The target is a YaaL family protein from Lachnospiraceae, possibly just one domain of it, and the binder is a nanobody of 122 residues. Every structure here, and every stated effect on binding, comes from computational prediction rather than a laboratory test.

Target sequence: MRLLFKKKPPKENLLLINEINKTKIALEAAYSNFENVVDPDLIDSCIYELNAVQNRYKYLIRQAKALDQKYC

Starting design: DVQLVESGGGSVQAGGSLRLSCAASGRTSSILAVAWFRQAPGKEREFVVAILRKNGIISYADSVKGRFTISVDNAKDTVYLQMNSLKPEDTAVYYCAAVVRTRGPLMAEIYWGLGTQVTVSS

Here is the predicted structure of the unmutated complex.
Amino acid sequence: MRLLFKKKPPKENLLLINEINKTKIALEAAYSNFENVVDPDLIDSCIYELNAVQNRYKYLIRQAKALDQKYC
Amino acid sequence: DVQLVESGGGSVQAGGSLRLSCAASGRTSSILAVAWFRQAPGKEREFVVAILRKNGIISYADSVKGRFTISVDNAKDTVYLQMNSLKPEDTAVYYCAAVVRTRGPLMAEIYWGLGTQVTVSS
Repeated sequence: MRLLFKKKPPKENLLLINEINKTKIALEAAYSNFENVVDPDLIDSCIYELNAVQNRYKYLIRQAKALDQKYC
Repeated sequence: DVQLVESGGGSVQAGGSLRLSCAASGRTSSILAVAWFRQAPGKEREFVVAILRKNGIISYADSVKGRFTISVDNAKDTVYLQMNSLKPEDTAVYYCAAVVRTRGPLMAEIYWGLGTQVTVSS
């Protein structure tokens, strides 16, 4: 067996891709909760949640762009 | 993308009134909701009011109910916040936010204005 086949990126890329996918799913859920809200008392929590998940997603995308530049 | 520009802020004595405007431009037909938030120095951003485009439901924070009124001028793509019976506790930077439907991998995004200062003195 040869160890020379190790050309894939570091483990941090796999963790980042996984976090991006999980955050995308959460964003879809937050959007769905917002789109279906009918109780006025829940509107503010839906907006807070959507904003929080959006900010996390944007952060993760910036991290992914930085790593892509390293491995290009 | 959507751009939001707040205006109408200023200084007023307690008991006075101000009307804030939030003018939207860009992909305004994709706006699902508009909200006002405010942030006083040293405090977290606080929800004030939101209006949903789909069903017209309006939600006010308890602290502003009966004093603040949100309204929409669709022809101008502008949302207004009428603030009456202002208190020193209302002093903050007021931010307009829009929930906008997207066509990308995200289903919707929130866009924020830069804010307008409201100062209420006793």

Residues are numbered sequentially along each chain, not by an antibody scheme. The starting design lies against a largely helical surface. Its CDR1 residues Leu32 and Ala33 rest on target Phe34, while CDR2 covers target Val38, Pro40 and Ile43. Framework residues Phe37 and Phe47 both meet target Tyr48, and CDR3 spreads across target Leu27, Tyr31, Leu50 and Tyr57. Each design is made from the best one so far, called the parent, and is compared with it. Replacements are always in the binder.

The first design combines Leu52→His, Lys54→Tyr and Ser59→Thr in CDR2. Leu52 packs against target Phe34 and Ile43, Lys54 grazes target Glu35, and Ser59 touches target Pro40 and Ile43, hydrogen-bonding to the proline's backbone. Given these replacements, predicted binding drops. No reliable pose emerges, though a polar histidine may suit the nonpolar patch poorly.

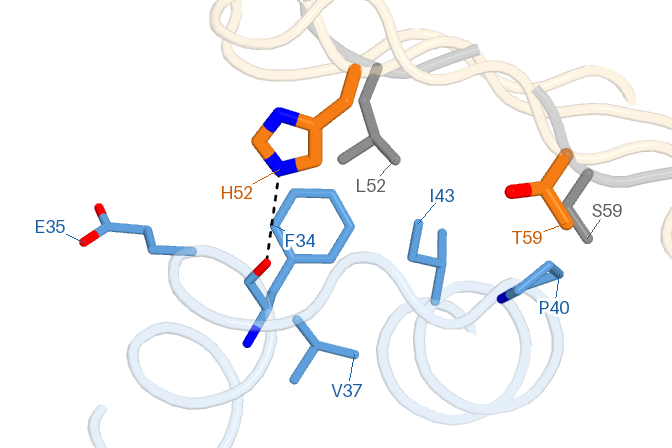
Ser59→Thr and Leu52→His near target Phe34, Pro40 and Ile43, with old side chains gray, new ones orange and target residues blue. Here and below, any dashes link polar atoms that lie close in one sampled model; some don't hold up in repeat predictions, and the text doesn't count them.

Ser59→Leu, made alone, removes the hydroxyl from that serine beside target Pro40 and Ile43. Following the replacement, modelled binding is enhanced, and this design becomes the parent. Leu59 packs against target Ile43 and Asp44. Nearby, binder Ile57 lets go of target Val38 and Ile43, while binder Lys54 gains a hydrogen bond to the backbone of target Glu35 and binder Arg101 settles against target Tyr31. The larger nonpolar surface seems worth more than the serine's hydrogen bond.

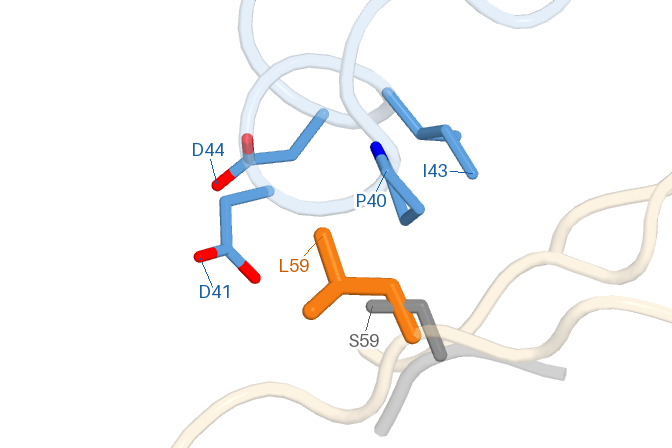
Ser59→Leu beside target Pro40, Ile43 and Asp44.

Next come Ala33→Val, Leu59→Pro, Arg101→Asn and Ile110→Val. Besides position 59, these affect Ala33 on target Phe34, Arg101 with its hydrogen bond to target Tyr31 and salt bridge to Glu35, and Ile110 on target Leu50 and Asn51. The variant's computed affinity is lower than the parent's. Its placement is uncertain, but the smaller side chains at 59 and 110 may give up useful packing.

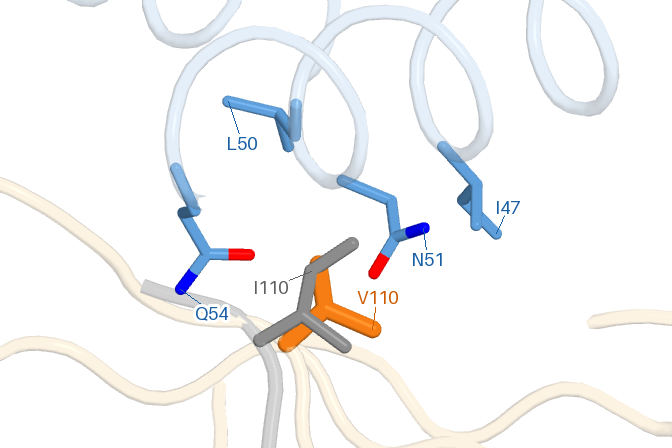
Ile110→Val among target Ile47, Leu50, Asn51 and Gln54.

Another design carries Ile57→Phe, Leu59→Asp, Arg101→Pro and Leu106→Val. Ile57 rests on target Pro40 and Leu106 on target Leu27 and Tyr57, with Leu59 and Arg101 placed as before. Predicted binding falls, and no dependable complex forms. One plausible cost is putting a negative charge close to target Asp41 and Asp44.

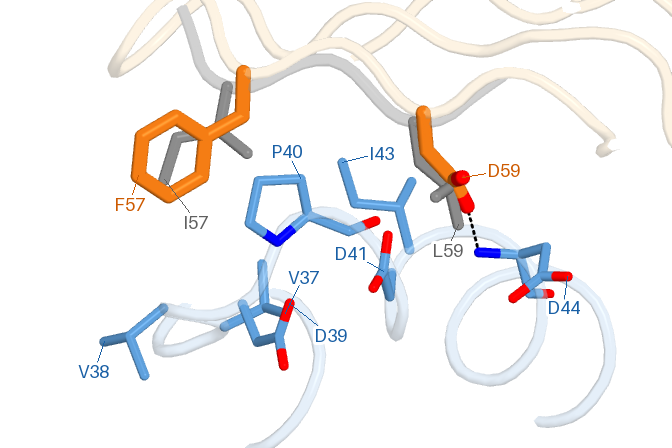
Leu59→Asp and Ile57→Phe near target Pro40, Asp41, Ile43 and Asp44.

Leu59→Ile, Leu106→Phe and Ala108→Met keep all three positions nonpolar. The old residues touch, respectively, target Ile43 and Asp44, Leu27 and Tyr57, and Tyr31. With these replacements, expected binding is reduced. There is no trustworthy pose to explain why, but nonpolar character alone is evidently insufficient.

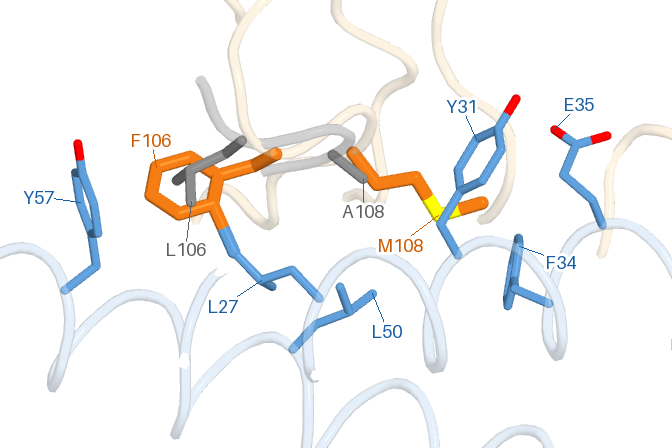
Ala108→Met and Leu106→Phe near target Leu27, Tyr31, Phe34 and Tyr57.

Val34→Met, Arg101→Ser, Met107→Pro and Ala108→Ile are then made together. Val34 has no steady contact with the target. The other three all touch target Tyr31, with Arg101 also pairing with Glu35 and Met107 reaching Glu28. Predicted affinity is higher than the parent's, so all four are carried forward. Ile108 now nestles among target Leu27, Ala30, Tyr31, Phe34 and Leu50, and Pro107 adds target Leu27 to its position's contacts. Ser101 still touches target Tyr31 but loses the arginine's polar bonds, while Met34 makes no steady contact. Filling the hydrophobic patch, perhaps with a proline-stiffened loop, is a likely explanation, although no replacement is tested alone.

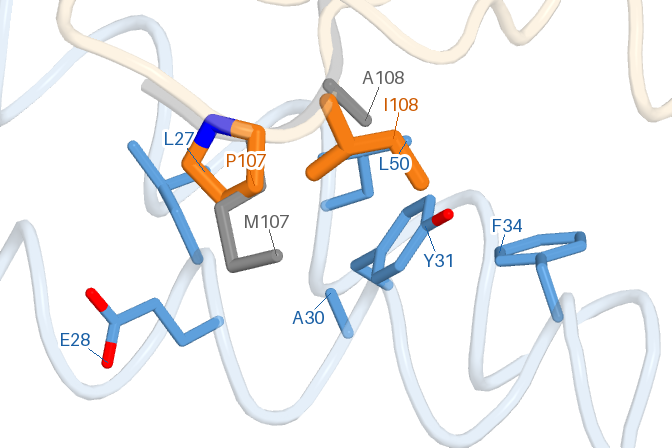
Ala108→Ile and Met107→Pro against target Leu27, Tyr31, Phe34 and Leu50.

The next replacements are Leu52→Thr, Leu59→Pro, Val99→Ile and Glu109→Arg. The two leucines flank target Ile43, Val99 lies on target Phe34 and Leu50, and Glu109 touches target Gln54. Modelled binding drops sharply, and the nanobody adopts a different pose. Thr52 hydrogen-bonds to target Asp44, Pro59 moves to target Ile47 and Asn51, Ile99 meets target Phe34 and Ile43, and Arg109 has no steady partner. Losing both leucines may unseat CDR2.

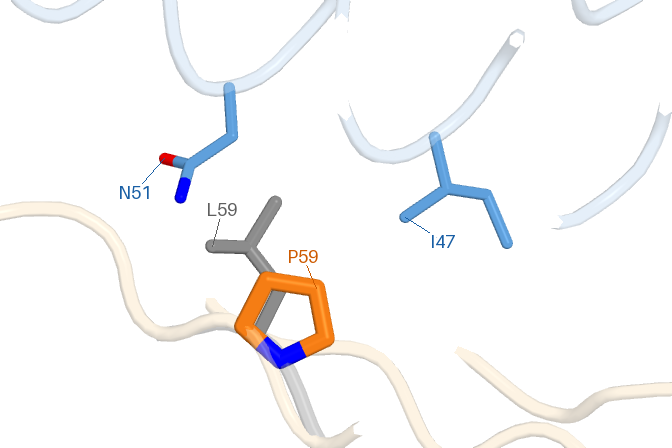
Leu59→Pro near target Ile47 and Asn51, with the old binder laid onto the new pose.

Ala35→Met, Val99→Leu and Leu106→Tyr each add bulk. Ala35 only brushes target Ile47, Val99 covers target Phe34 and Leu50, and Leu106 meets target Leu27 and Tyr57. Following these replacements, computed binding is greatly reduced. No clear pose is found, and crowding at positions 35 and 99 is one possible cause.

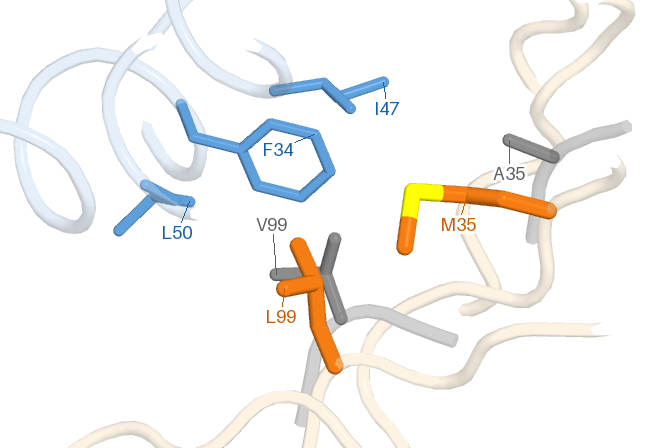
Val99→Leu and Ala35→Met near target Phe34, Ile47 and Leu50.

Leu32→Arg, Leu59→Ser, Ser101→Arg and Ile108→Leu follow. Leu32, Ser101 and Ile108 all touch target Tyr31, the isoleucine as part of its broad patch, and Leu59 lies on target Ile43 and Asp44. This variant's predicted affinity is far below the parent's. Both arginines merely skim the target. Ser59 recovers its hydrogen bond to target Pro40, and binder Ile57 regains target Val38, but Leu108 touches only target Tyr31 and Glu35. Withdrawal from the hydrophobic patch probably contributes, and leucine and isoleucine may not be interchangeable here.

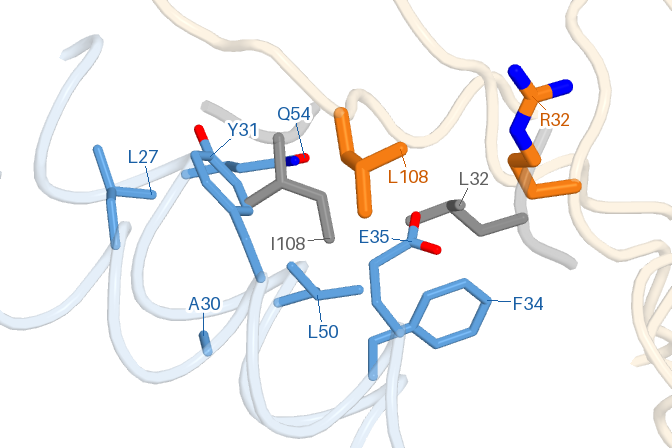
Ile108→Leu and Leu32→Arg around target Tyr31, Phe34, Glu35 and Leu50.

Another design combines Leu59→Val, Pro105→Phe and Pro107→Ile. Leu59 sits as before, Pro105 grazes target Lys24, and Pro107 lies on target Leu27, Glu28 and Tyr31. Given these replacements, expected binding declines. Phe105 reaches target Tyr57 and Ile107 keeps the proline's partners, but Val59 trades target Asp44 for Pro40, and binder Leu52 loses target Phe34. Looser CDR2 packing or a more flexible CDR3 could outweigh the new aromatic contact.

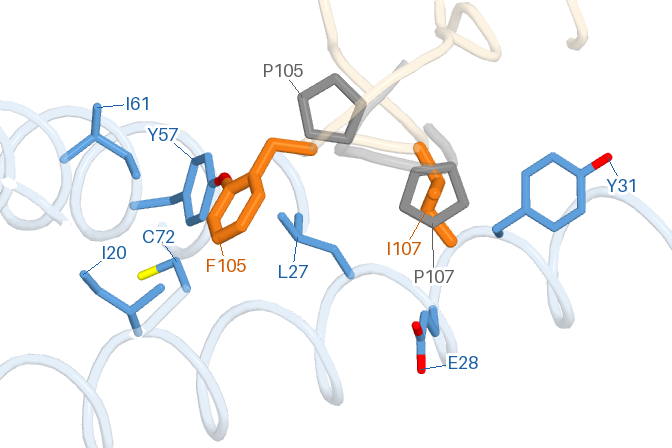
Pro107→Ile and Pro105→Phe near target Leu27, Glu28, Tyr31 and Tyr57.

Ile57→Pro, Leu59→Thr and Glu109→Asp alter the residues resting, respectively, on target Pro40, on Ile43 and Asp44, and on Gln54. Predicted binding is much weakened, and the model cannot place the binder with confidence. Proline may distort the CDR2 backbone, while threonine offers less nonpolar surface than leucine.

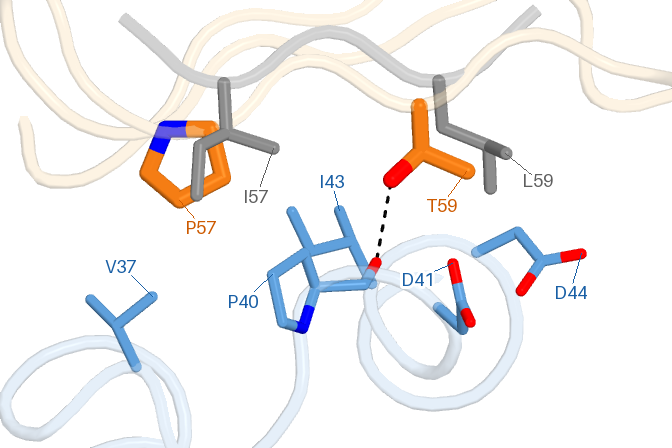
Leu59→Thr and Ile57→Pro near target Pro40, Ile43 and Asp44.

Ile57→Ser is next paired with Ile110→Pro. Ile57 touches target Pro40, while Ile110 packs against target Leu50 and Asn51 and hydrogen-bonds through its backbone to target Gln54. Computed affinity is far lower than the parent's, with no settled pose. Proline lacks an amide hydrogen and restricts the backbone, so it could disrupt the link to target Gln54.

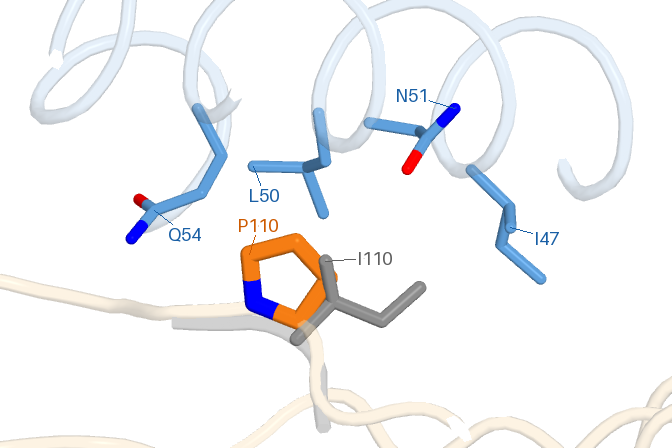
Ile110→Pro beside target Leu50, Asn51 and Gln54.

Leu59→Ser, Leu106→Phe and Pro107→Gly change the cover on target Ile43 and Asp44 and the CDR3 stretch over target Leu27, Glu28, Tyr31 and Tyr57. Modelled binding falls steeply, and the pose is unresolved. Serine undoes a replacement that was favored on its own, and glycine probably loosens the loop while removing a packing surface.

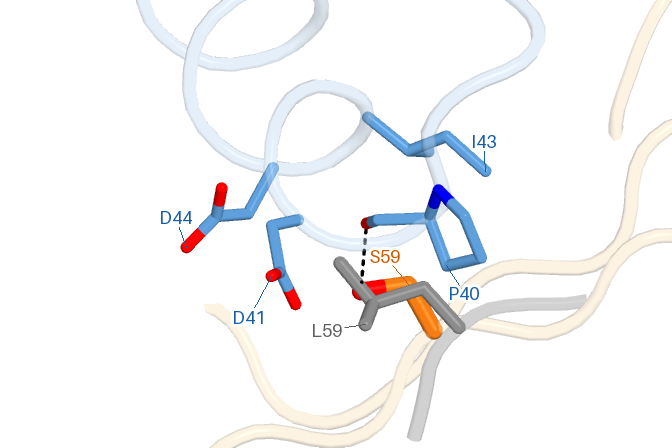
Leu59→Ser near target Pro40, Ile43 and Asp44.

Ile57→Ser returns, now with Leu106→Ile and Ile110→Leu. The old residues touch, in turn, target Pro40, Leu27 and Tyr57, and Leu50, Asn51 and Gln54. Following these replacements, predicted binding is enhanced, and this design becomes the parent. Ser57 still meets target Pro40, Ile106 adds target Lys24, and Leu110 adds target Ile47 while keeping the backbone hydrogen bond. Binder Pro107 loses target Leu27. The differently branched isomers may simply fit better. Since Ser57 is tolerated here, Pro110 looks the likelier cause of the earlier pair's decline.

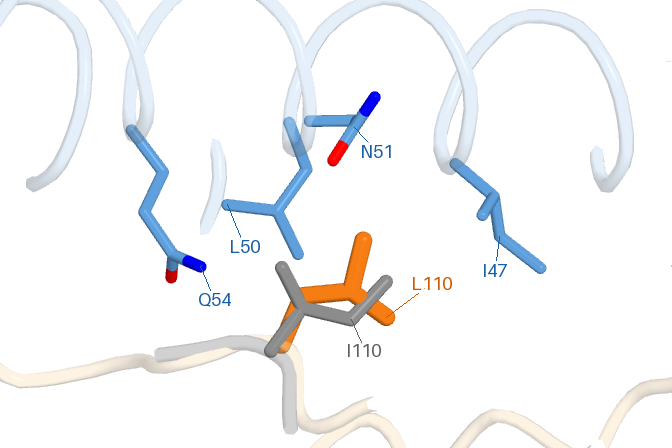
Ile110→Leu among target Ile47, Leu50, Asn51 and Gln54.

Ala50→Asn is a single replacement at a CDR2 residue that lightly touches target Ile43 and Ile47. The variant's expected affinity is much lower than the parent's. Asn50 presses on target Ile43, and binder Ser57 loses target Pro40. A larger, polar amide probably fits badly against these isoleucines and nudges CDR2 away. Even a faint contact can mark a position with little tolerance.

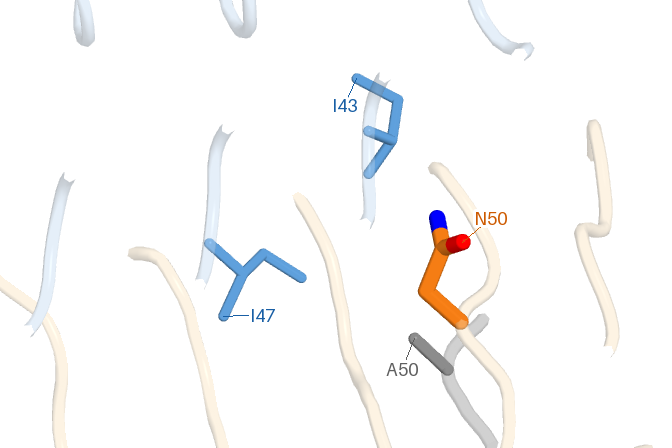
Ala50→Asn facing target Ile43 and Ile47.

Leu32→Lys, Ser57→Asn and Ser101→Arg replace residues that touch target Phe34, Pro40 and Tyr31, respectively. Predicted binding drops heavily, and the pose shifts. Lys32 lies on target Tyr31, Asn57 has no steady contact, and Arg101 forms a salt bridge with target Glu28. Binder Phe37 loses target Tyr48, and the backbone hydrogen bond of binder Phe47 moves from target Tyr48 to Asp44. The new charge pair apparently cannot repay the disturbed packing.

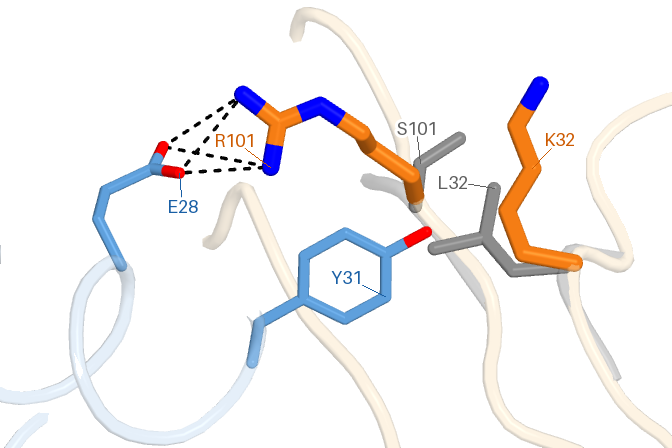
Leu32→Lys and Ser101→Arg near target Glu28 and Tyr31, with the old binder laid onto the new pose.

Leu59→Ser, Pro107→Met, Ile108→Ala and Leu110→Ile each restore a starting residue. In the parent, Leu59 covers target Ile43 and Asp44, Pro107 and Ile108 share target Tyr31, and Ile108 and Leu110 share target Leu50. With these replacements, computed binding is strongly reduced, and no credible pose remains. That supports the value of these residues as a group, without ranking them.

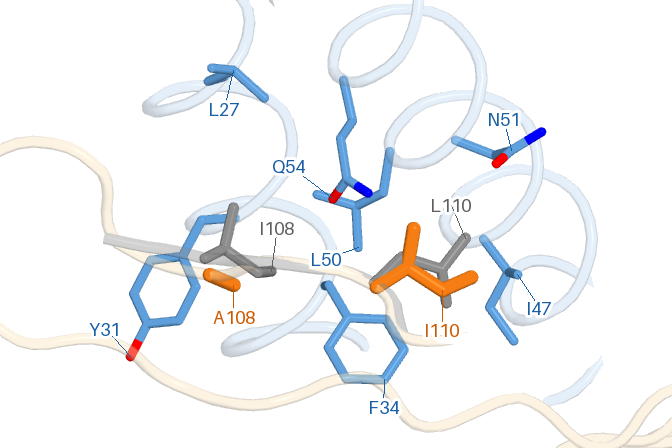
Leu110→Ile and Ile108→Ala near target Tyr31, Phe34, Ile47 and Leu50.

Arg53→Met and Pro105→Tyr act at the margins, where Arg53 has no steady target contact and Pro105 skims target Lys24 and Glu28. Predicted affinity is higher than the parent's, and both replacements are kept. Tyr105 packs against target Lys24, plausibly laying its ring along the lysine's nonpolar stem. Met53 makes no steady contact, so the interface does not reveal any part it plays.

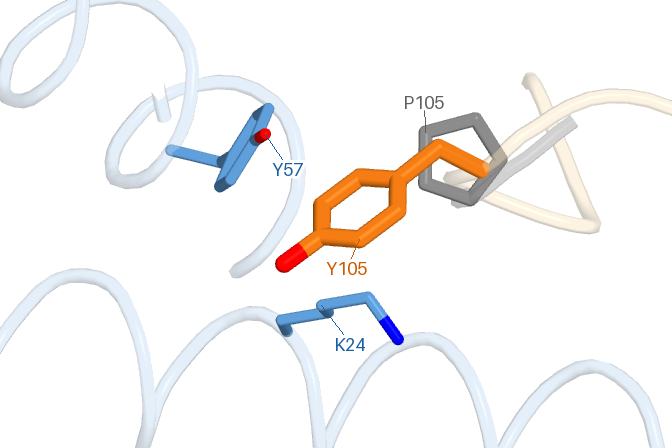
Pro105→Tyr near target Lys24 and Tyr57.

This last design is the best overall, with a confidently modelled interface and predicted binding far stronger than that of the start. It carries Val34→Met, Arg53→Met, Ile57→Ser, Ser59→Leu, Arg101→Ser, Pro105→Tyr, Leu106→Ile, Met107→Pro, Ala108→Ile and Ile110→Leu.

Final design: DVQLVESGGGSVQAGGSLRLSCAASGRTSSILAMAWFRQAPGKEREFVVAILMKNGSILYADSVKGRFTISVDNAKDTVYLQMNSLKPEDTAVYYCAAVVSTRGYIPIELYWGLGTQVTVSS

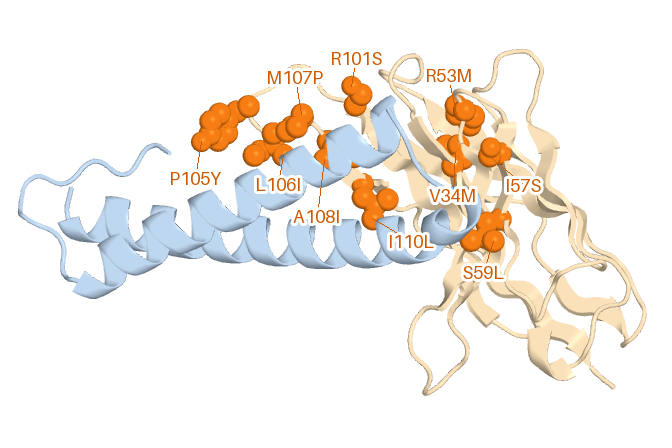
The whole final complex, with the target pale blue, the binder pale orange and side chains that differ from the start as orange spheres.

For this target, the predictions favor closely fitted nonpolar side chains. In CDR3, they favor isoleucine at 108 among target Leu27, Ala30, Tyr31, Phe34 and Leu50, valine at 99 on target Phe34 and Leu50, and leucine at 110 on target Ile47, Leu50 and Asn51, with its backbone bonded to target Gln54. Tyr105, Ile106 and Pro107 extend the binder's cover toward target Lys24, Glu28 and Tyr57. In CDR2, the preference is for leucines at 52 and 59 around target Ile43 and a small alanine at 50. Binder Leu32 and Ala33 stay on target Phe34, and framework Phe37 and Phe47 on target Tyr48.

The predictions disfavor asparagine at binder position 50 and a return to serine at 59, the two preferences shown by single replacements. Less certainly, since the changes came in groups, they argue against positive charge at 32, extra bulk at 35 and 99, aromatic rings at 106, and proline at 57, 59 or 110. They also suggest that packing should not be traded away for a salt bridge or hydrogen bond.